A small protein that mixes charged and hydrophobic side chains poses a double problem: a binder has to cover nonpolar surface while finding partners for the polar groups it shields from water. Here the target is a DUF1858 domain-containing protein and the binder is an antibody Fv.

Target: MRIDRKMKIEDVLQTYPETISVFSRYGVACPSCSAASYDNIEVGAKVHGIDVDQLLADLNATIIARN

Starting design: VH: EVQLVESGGGLVQPGGSLRLSCAASGFTFSDFDMNWVRQAPGKGLEWVGEITSKSLGYTTHYAESVKGRFTISRDDSKNSLYLQMNSLKTEDTAVYYCARFYYGYDYDDDEDYLDSPWGQGTTVTVSS VL: DIVMTQTPLSLSVTPGQPASISCKSSQSLLDPNGDNSLNWVLQKPGQSPQRLIYEASNRDSGVPDRFSGSGSGTDFTLKISRVEAEDVGVYYCMQLFKLPTFGQGTKLEIK

The predicted pose of the binder on its target:
């Protein structure tokens, strides 16, 4: 697993820009929601009522599936 | 004690098929991504492919050199990893290792998750 | 794919002397936690590969302190302060930032 639950969402987006599509689909990375932008993935998922394991699976699939 | 043991290697003609197995013990197999790595005689290490853990959805990824010919699968109830090799070429001649890699902080408080075991390898010879 | 380039590919060292191996990646290996996704792996003659260093600079348990890893981003170095006979083998850098790739290997011999 290249992306883990303790990583800051902002840092993941900066390192792997392609992950914006996954975070947006889950509604986690919101520019107007400063707390969500600074939270780690686990906290961000909890705040939005999202299954953290599913979010991590989709994030990791996105960075691996890149041509 | 963590162990990975490969089996199923042998001699096969070009165009043939072979299925390798890797038996895992000493850790919760379903928690981990698993990898195949090969080494041609006198050459370096080459990553072959991976299958992700249960929580990551069992997705597979392959090196370009084997894509479309090799298939990785796992059976978590048997603590086993498999490599199905089809349309074998002489270039596929190698020792094949199964390995577990450490990808960072997910489990850094647990010494078992920090570990990165390799098996002893199984030899595949593709020759006419 | 991330290309890993090792130099030198072969190294012959007098016992007790230092050795240095360079590994350069085609893109940064720095992950979101600020750790470099780079391992050093040793394959001794007739043996399976074994990890020596993870995250560029952390020694595995049982690895002598004469081994040290350093570097960040794209440039990494493995140093052996005093080479011993048991250090012979092939050293690989390996990245785990994306789909794993290895350097070509550096064969260390005693002269």
């Amino acid at each position: 697993m290249r992306i883990d639950r303790k990583m800051k969402i902002e840092d993941v987006l900066q390192t792997y820009p392609e992950t914006i599509s996954v975070f947006s689909r889950y509604g986690v990375a919101c520019p107007s929601c400063s707390a969500a932008s600074y939270d780690n993935i686990e906290v961000g998922a909890k705040v939005h009522g999202i299954d953290v394991d599913q979010l991590l699976a989709d994030l990791n699939a996105t960075i691996i599936a890149r041509n | 004690e963590v162990q990975l043991v490969e089996s199923g290697g042998g001699l096969v003609q070009p165009g043939g098929s072979l299925r390798l197995s890797c038996a895992a013990s000493g850790f919760t197999f379903s928690d981990f991504d698993m990898n195949w790595v090969r080494q041609a005689p006198g050459k370096g290490l080459e990553w072959v492919g991976e299958i992700t853990s249960k929580s990551l959805g069992y997705t597979t990824h392959y090196a370009e050199s084997v894509k479309g010919r090799f298939t990785i699968s796992r059976d978590d109830s048997k603590n086993s990893l498999y490599l199905q090799m089809n349309s074998l070429k002489t270039e596929d001649t190698a020792v094949y290792y199964c390995a577990r890699f450490y990808y960072g902080y997910d489990y850094d408080d647990d010494e078992d998750y920090l570990d990165s075991p390799w098996g002893q390898g199984t030899t595949v010879t593709v020759s006419s | 794919d991330i290309v890993m380039t090792q130099t030198p590919l072969s190294l012959s060292v007098t016992p007790g002397q230092p050795a240095s191996i360079s590994c350069k990646s085609s893109q940064s290996l720095l992950d979101p936690n600020g750790d470099n996704s780079l391992n050093w792996v040793l394959q001794k003659p007739g043996q399976s590969p074994q990890r020596l260093i993870y995250e560029a600079s952390n020694r595995d348990s049982g690895v002598p302190d004469r081994f040290s890893g350093s570097g960040s981003g794209t440039d990494f170095t493995l140093k052996i302060s005093r080479v011993e006979a048991e250090d012979v083998g092939v050293y690989y850098c390996m990245q785990l930032f994306k789909l794993p790739t290895f350097g070509q290997g550096t064969k260390l011999e005693i002269k």

Every structure here is predicted, and every outcome is computed from those structures, not measured. Numbering is sequential along each chain and follows no antibody scheme. Binder residues are marked heavy or light, and the template is the best design so far.

## Variant 1

Heavy D106S + light N36G removes a charge from CDR-H3 and an amide from CDR-L1. The starting design has no reliable placement on the target, so neither old residue has known contacts. The pair is computed to be unfavorable. The variant cannot be placed either, which leaves the cause open.

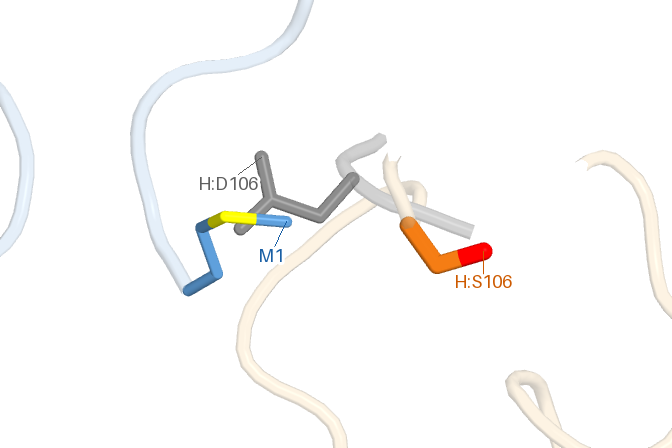
Heavy D106S near target M1, with the old binder laid onto the new pose; old side chains are gray, new ones orange and target residues blue. The close-ups each come from a single predicted structure, whose polar contacts are dashed; the text counts only contacts that most of the models share.

## Variant 2

Light P32D replaces a rigid CDR-L1 proline, whose partners are unknown, with an acid. Predicted affinity is lower. The loop may lose some of its shape, but there is no trustworthy complex to check this against.

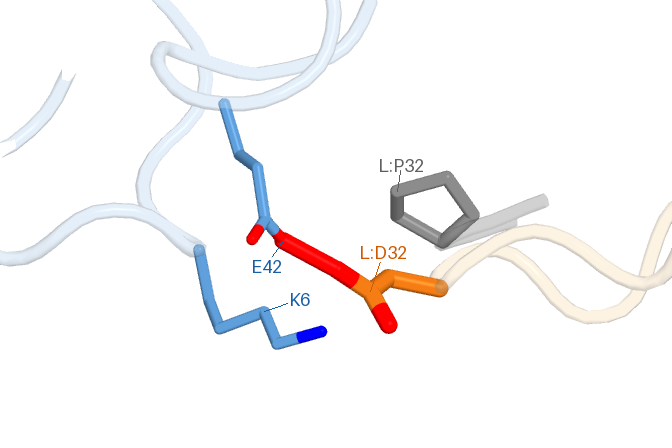
Light P32D near target K6 and E42, with the old binder overlaid on the new pose.

## Variant 3

Light P32K + light L96T puts a positive charge at the same proline and a small polar residue in CDR-L3, again with no contacts to go on. The modelled interaction gets weaker, and the starting design remains the template. The binding mode is still unresolved, and the two effects cannot be separated.

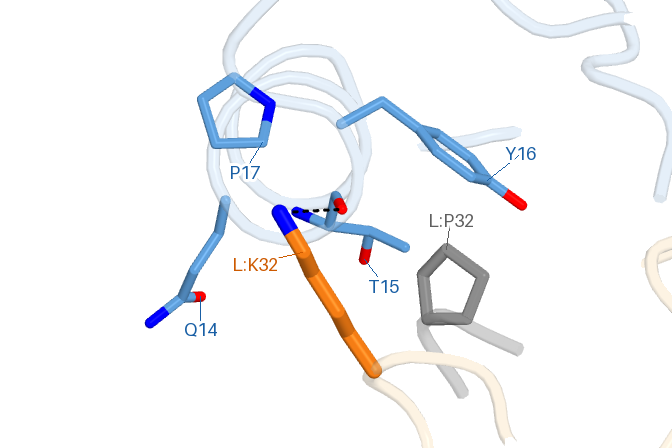
Light P32K near target Q14, T15, Y16 and P17, with the old binder overlaid on the new pose.

## Variant 4

Heavy D33Q + heavy D108S neutralizes two acids, in CDR-H1 and CDR-H3, neither with an assigned partner. The modelled interface improves, and this becomes the template.

A credible complex now emerges, in which heavy Q33 grazes target R2 and heavy S108 makes no lasting contact. So little contact does not explain the gain. Reduced negative charge or an altered loop shape might, but neither edit can claim it alone.

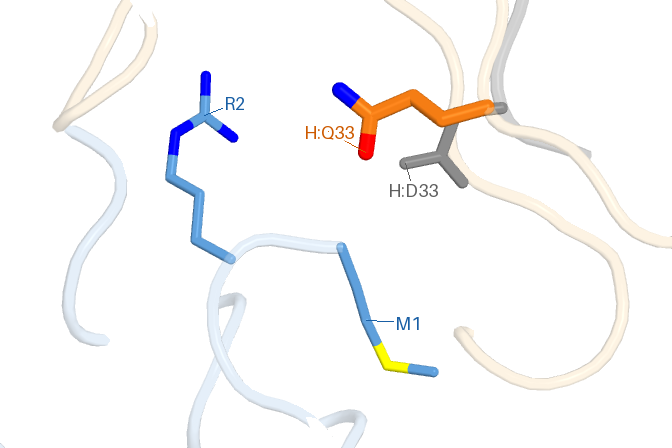
Heavy D33Q beside target M1 and R2.

## Variant 5

Light K98Y changes a CDR-L3 lysine that forms a salt bridge with target E18, rests against target Y16 and hydrogen-bonds through the backbone to target R2. The edit is predicted to be advantageous and is carried forward.

The tyrosine keeps the R2 and Y16 contacts, packs against target E18 and I63, and hydrogen-bonds to target E18 and R66. Its ring probably covers more surface, while its hydroxyl still offers the charged neighbors a polar partner.

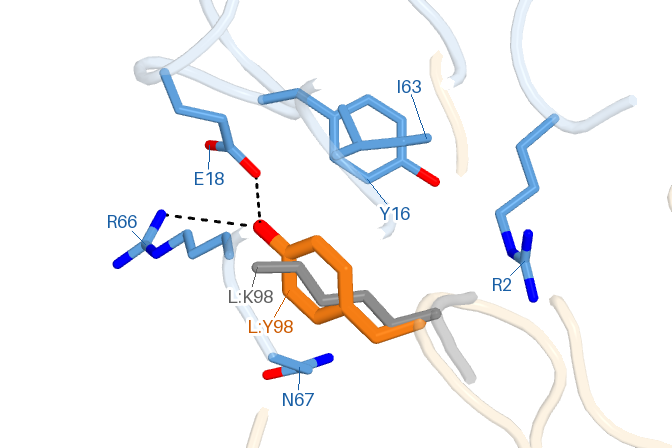
Light K98Y among target R2, Y16, E18, I63, R66 and N67.

## Variant 6

Heavy E50L + light D31Y replaces two lightly engaged acids: the first, in CDR-H2, brushes target R2 and I64, and the second, in CDR-L1, just reaches target T15. The modelled interface deteriorates sharply, and the binder no longer docks convincingly. Such faint contacts do not account for the loss, so one or both acids may have a structural role.

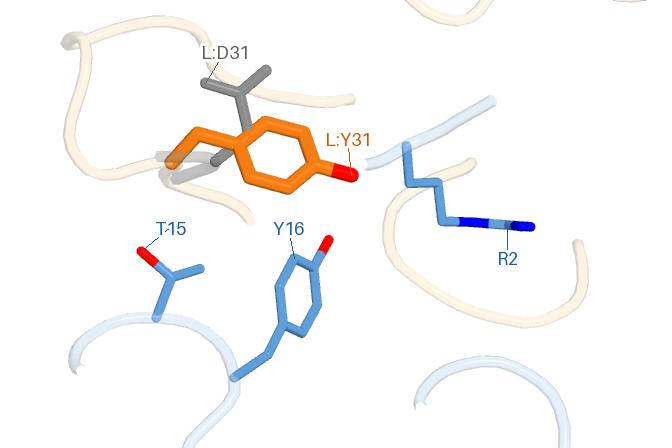
Light D31Y near target R2, T15 and Y16, overlaid on the earlier pose.

## Variant 7

Heavy S55T adds a methyl group to a CDR-H2 serine that skims target A57. The edit is predicted to be tolerated, with essentially no change, and the template stays. The threonine sits against target D53, while light Y98 loses its hydrogen bond to target R66. These small changes may cancel.

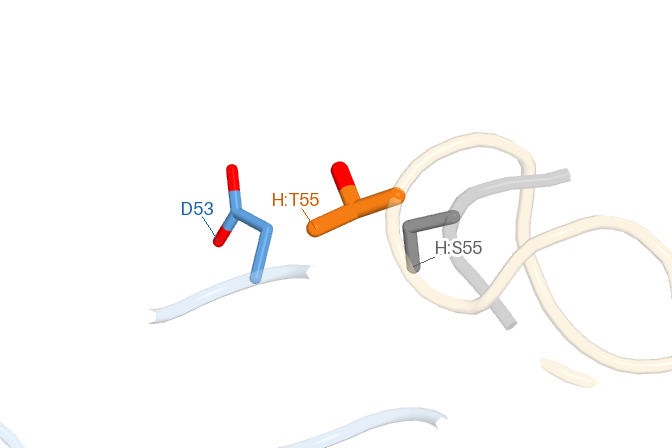
Heavy S55T beside target D53.

## Variant 8

Light P32N + light Y98Q exchanges two rings for amides. The proline lies against target M7, D11, V12, T15 and Y16, and the tyrosine engages target R2, Y16, E18, I63 and R66. Predicted affinity is far lower, with no dependable pose. Flexible polar side chains probably replace the packing of these rings poorly, though either edit could dominate.

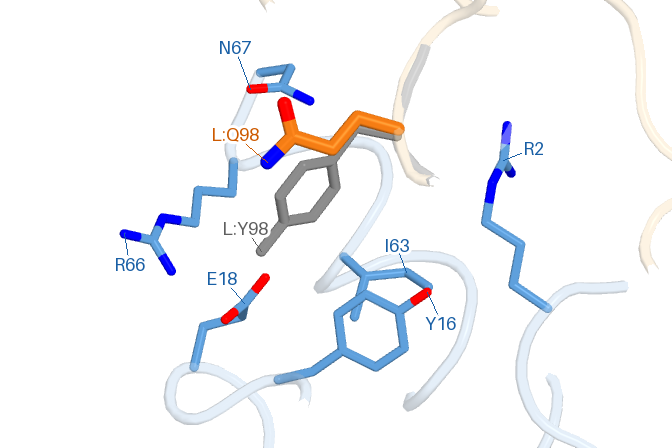
Light Y98Q among target R2, Y16, E18, I63, R66 and N67, overlaid on the earlier pose.

## Variant 9

Heavy E50V + heavy Y105R alters the glutamate near target R2 and I64, along with a CDR-H3 tyrosine that leans on target D4 and K6. The combination is computed to be strongly unfavorable. No new contacts can be assigned. Arginine might be repelled by target K6, but losing the glutamate is also a plausible cause.

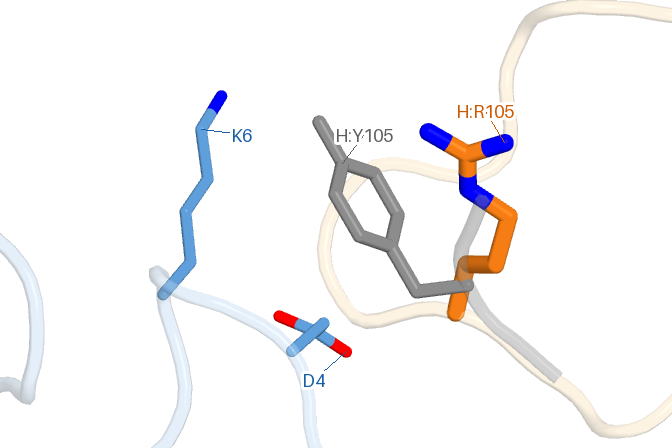
Heavy Y105R near target D4 and K6, overlaid on the earlier pose.

## Variant 10

Heavy Y103F + light Y98A takes the hydroxyl from a CDR-H3 ring touching target M1 and R2, and trims away the ring that covers target Y16, E18 and I63. The modelled interaction gets much weaker, and the pose becomes uncertain. Alanine is the more drastic change and the likelier cause, although it is not tested alone.

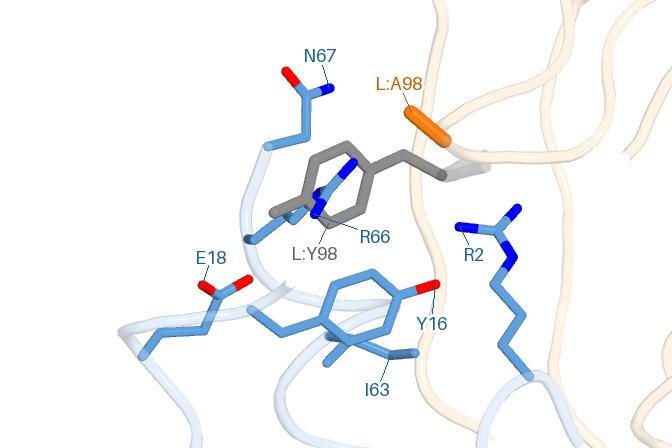
Light Y98A with target R2, Y16, E18, I63, R66 and N67.

## Variant 11

Light N33Y + light F97I changes a CDR-L1 asparagine resting on target M7 and a CDR-L3 phenylalanine that contacts target T15 and Y16, with backbone hydrogen bonds to target R2 and Y16. Predicted affinity is higher, and both edits enter the template.

Light Y33 keeps M7 and reaches target D4, adding packing and a hydrogen bond. Light I97 retains the packing and backbone bond with Y16, but not the other contacts. The tyrosine's longer reach may help, as may a better fit of the smaller isoleucine.

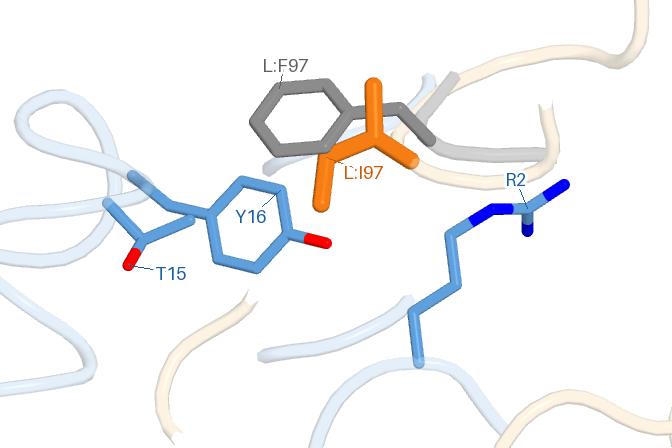
Light F97I beside target R2, T15 and Y16.

## Variant 12

Heavy E50L, now alone, removes a glutamate that forms a salt bridge with target R2 in this template. It is predicted to be severely damaging, and no reliable complex remains.

All three variants with a hydrophobic residue here fare much worse, including two whose template lacks that bridge. This suggests a broader need for polarity or charge, perhaps to support the neighboring loops.

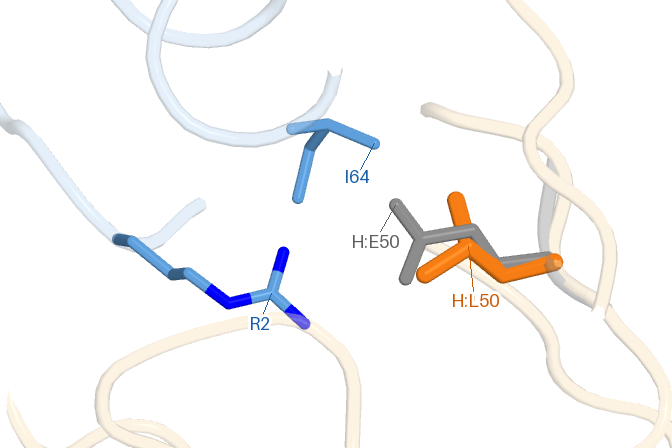
Heavy E50L near target R2 and I64, overlaid on the earlier pose.

## Variant 13

Light P32T + light L96Q replaces the proline nestled among target M7, D11, V12, T15 and Y16, and a leucine with a backbone hydrogen bond to target R2. The modelled interface deteriorates greatly and loses its defined geometry. Glutamine could in principle make the same backbone bond, so lost packing or a changed loop shape seems the likelier explanation.

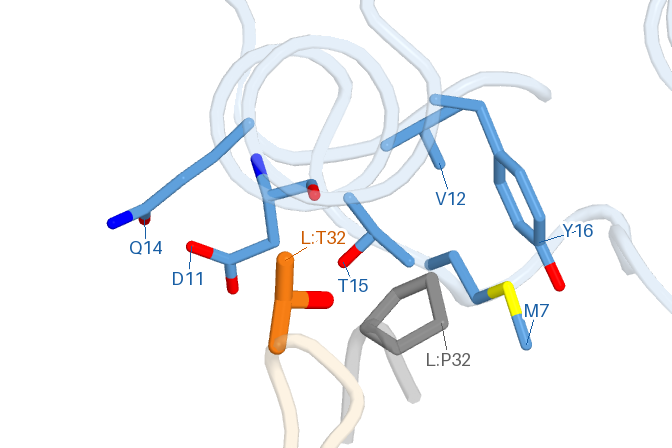
Light P32T among target M7, D11, V12, Q14, T15 and Y16, overlaid on the earlier pose.

## Variant 14

Heavy Q33D restores the original aspartate where glutamine makes only glancing contact with target M1 and R2. The modelled interaction gets stronger, and the reversion is kept.

Heavy D33 hydrogen-bonds to the backbone of target M1. That bond appears to outweigh two losses: the salt bridge from heavy E50 to target R2, and the packing of heavy L56 against target L56. In hindsight, the gain in variant 4 probably comes from heavy D108S, although the backgrounds differ.

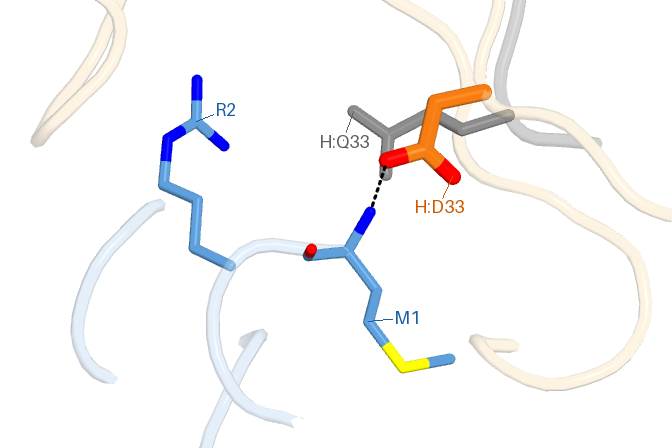
Heavy Q33D beside target M1 and R2.

## Variant 15

Light I97F returns phenylalanine to a position where isoleucine contacts target T15 and Y16 and has a backbone hydrogen bond to the latter. The edit is computed to be highly unfavorable, so isoleucine stays.

The ring still touches both residues, and heavy E50 regains its salt bridge. However, heavy D33 loses its bond to target M1, and light L96 and Y98 lose their backbone bonds to target R2. The extra bulk probably shifts the binder. Earlier templates accommodate phenylalanine with light Y98 still bonded to R2, so the effect seems to depend on the surrounding edits.

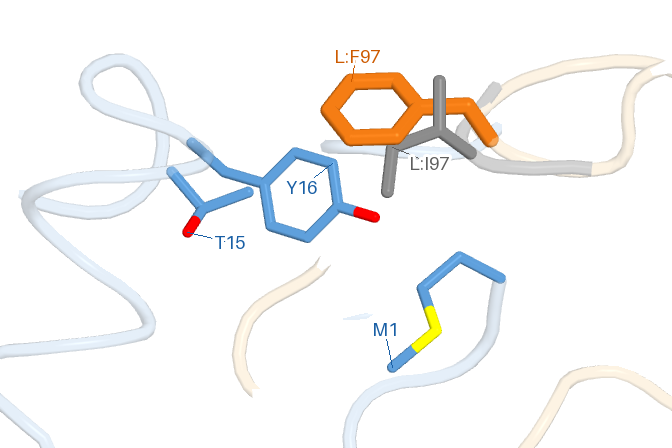
Light I97F beside target M1, T15 and Y16.

## What the predictions favor

The best design is variant 14, with far higher predicted affinity than the start. It carries heavy D108S + light N33Y + light F97I + light K98Y.

Final design: VH: EVQLVESGGGLVQPGGSLRLSCAASGFTFSDFDMNWVRQAPGKGLEWVGEITSKSLGYTTHYAESVKGRFTISRDDSKNSLYLQMNSLKTEDTAVYYCARFYYGYDYSDDEDYLDSPWGQGTTVTVSS VL: DIVMTQTPLSLSVTPGQPASISCKSSQSLLDPYGDNSLNWVLQKPGQSPQRLIYEASNRDSGVPDRFSGSGSGTDFTLKISRVEAEDVGVYYCMQLIYLPTFGQGTKLEIK

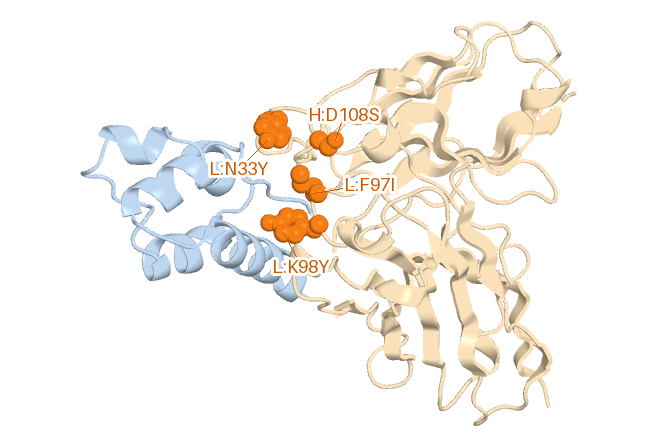
The whole final complex, with the target pale blue, the binder pale orange and side chains that differ from the start as orange spheres.

In the light chain, the predictions favor compact nonpolar residues around target T15 and Y16: proline at 32 and isoleucine at 97. Beside them, they favor tyrosines that both pack and hydrogen-bond to an acid, light Y33 with target D4 and light Y98 with target E18. Backbone bonds from light 96 to 98 hold target R2 and Y16, while light L99 and heavy H61 cover target I64.

In the heavy chain, the predictions favor aspartate at 33 for the backbone of target M1, and glutamate at 50 even without its salt bridge. Heavy Y103, Y105 and Y107 lie along the target's N-terminal segment, and heavy L56 meets target M1, A57 and N60, though none is tested alone. Serine at heavy 108 may help indirectly.

The clearest things to avoid are a hydrophobic residue at heavy 50 and, in this setting, phenylalanine at light 97. Polar replacements for light P32 and loss of the ring at light 98 are also disfavored, mostly on the evidence of paired edits.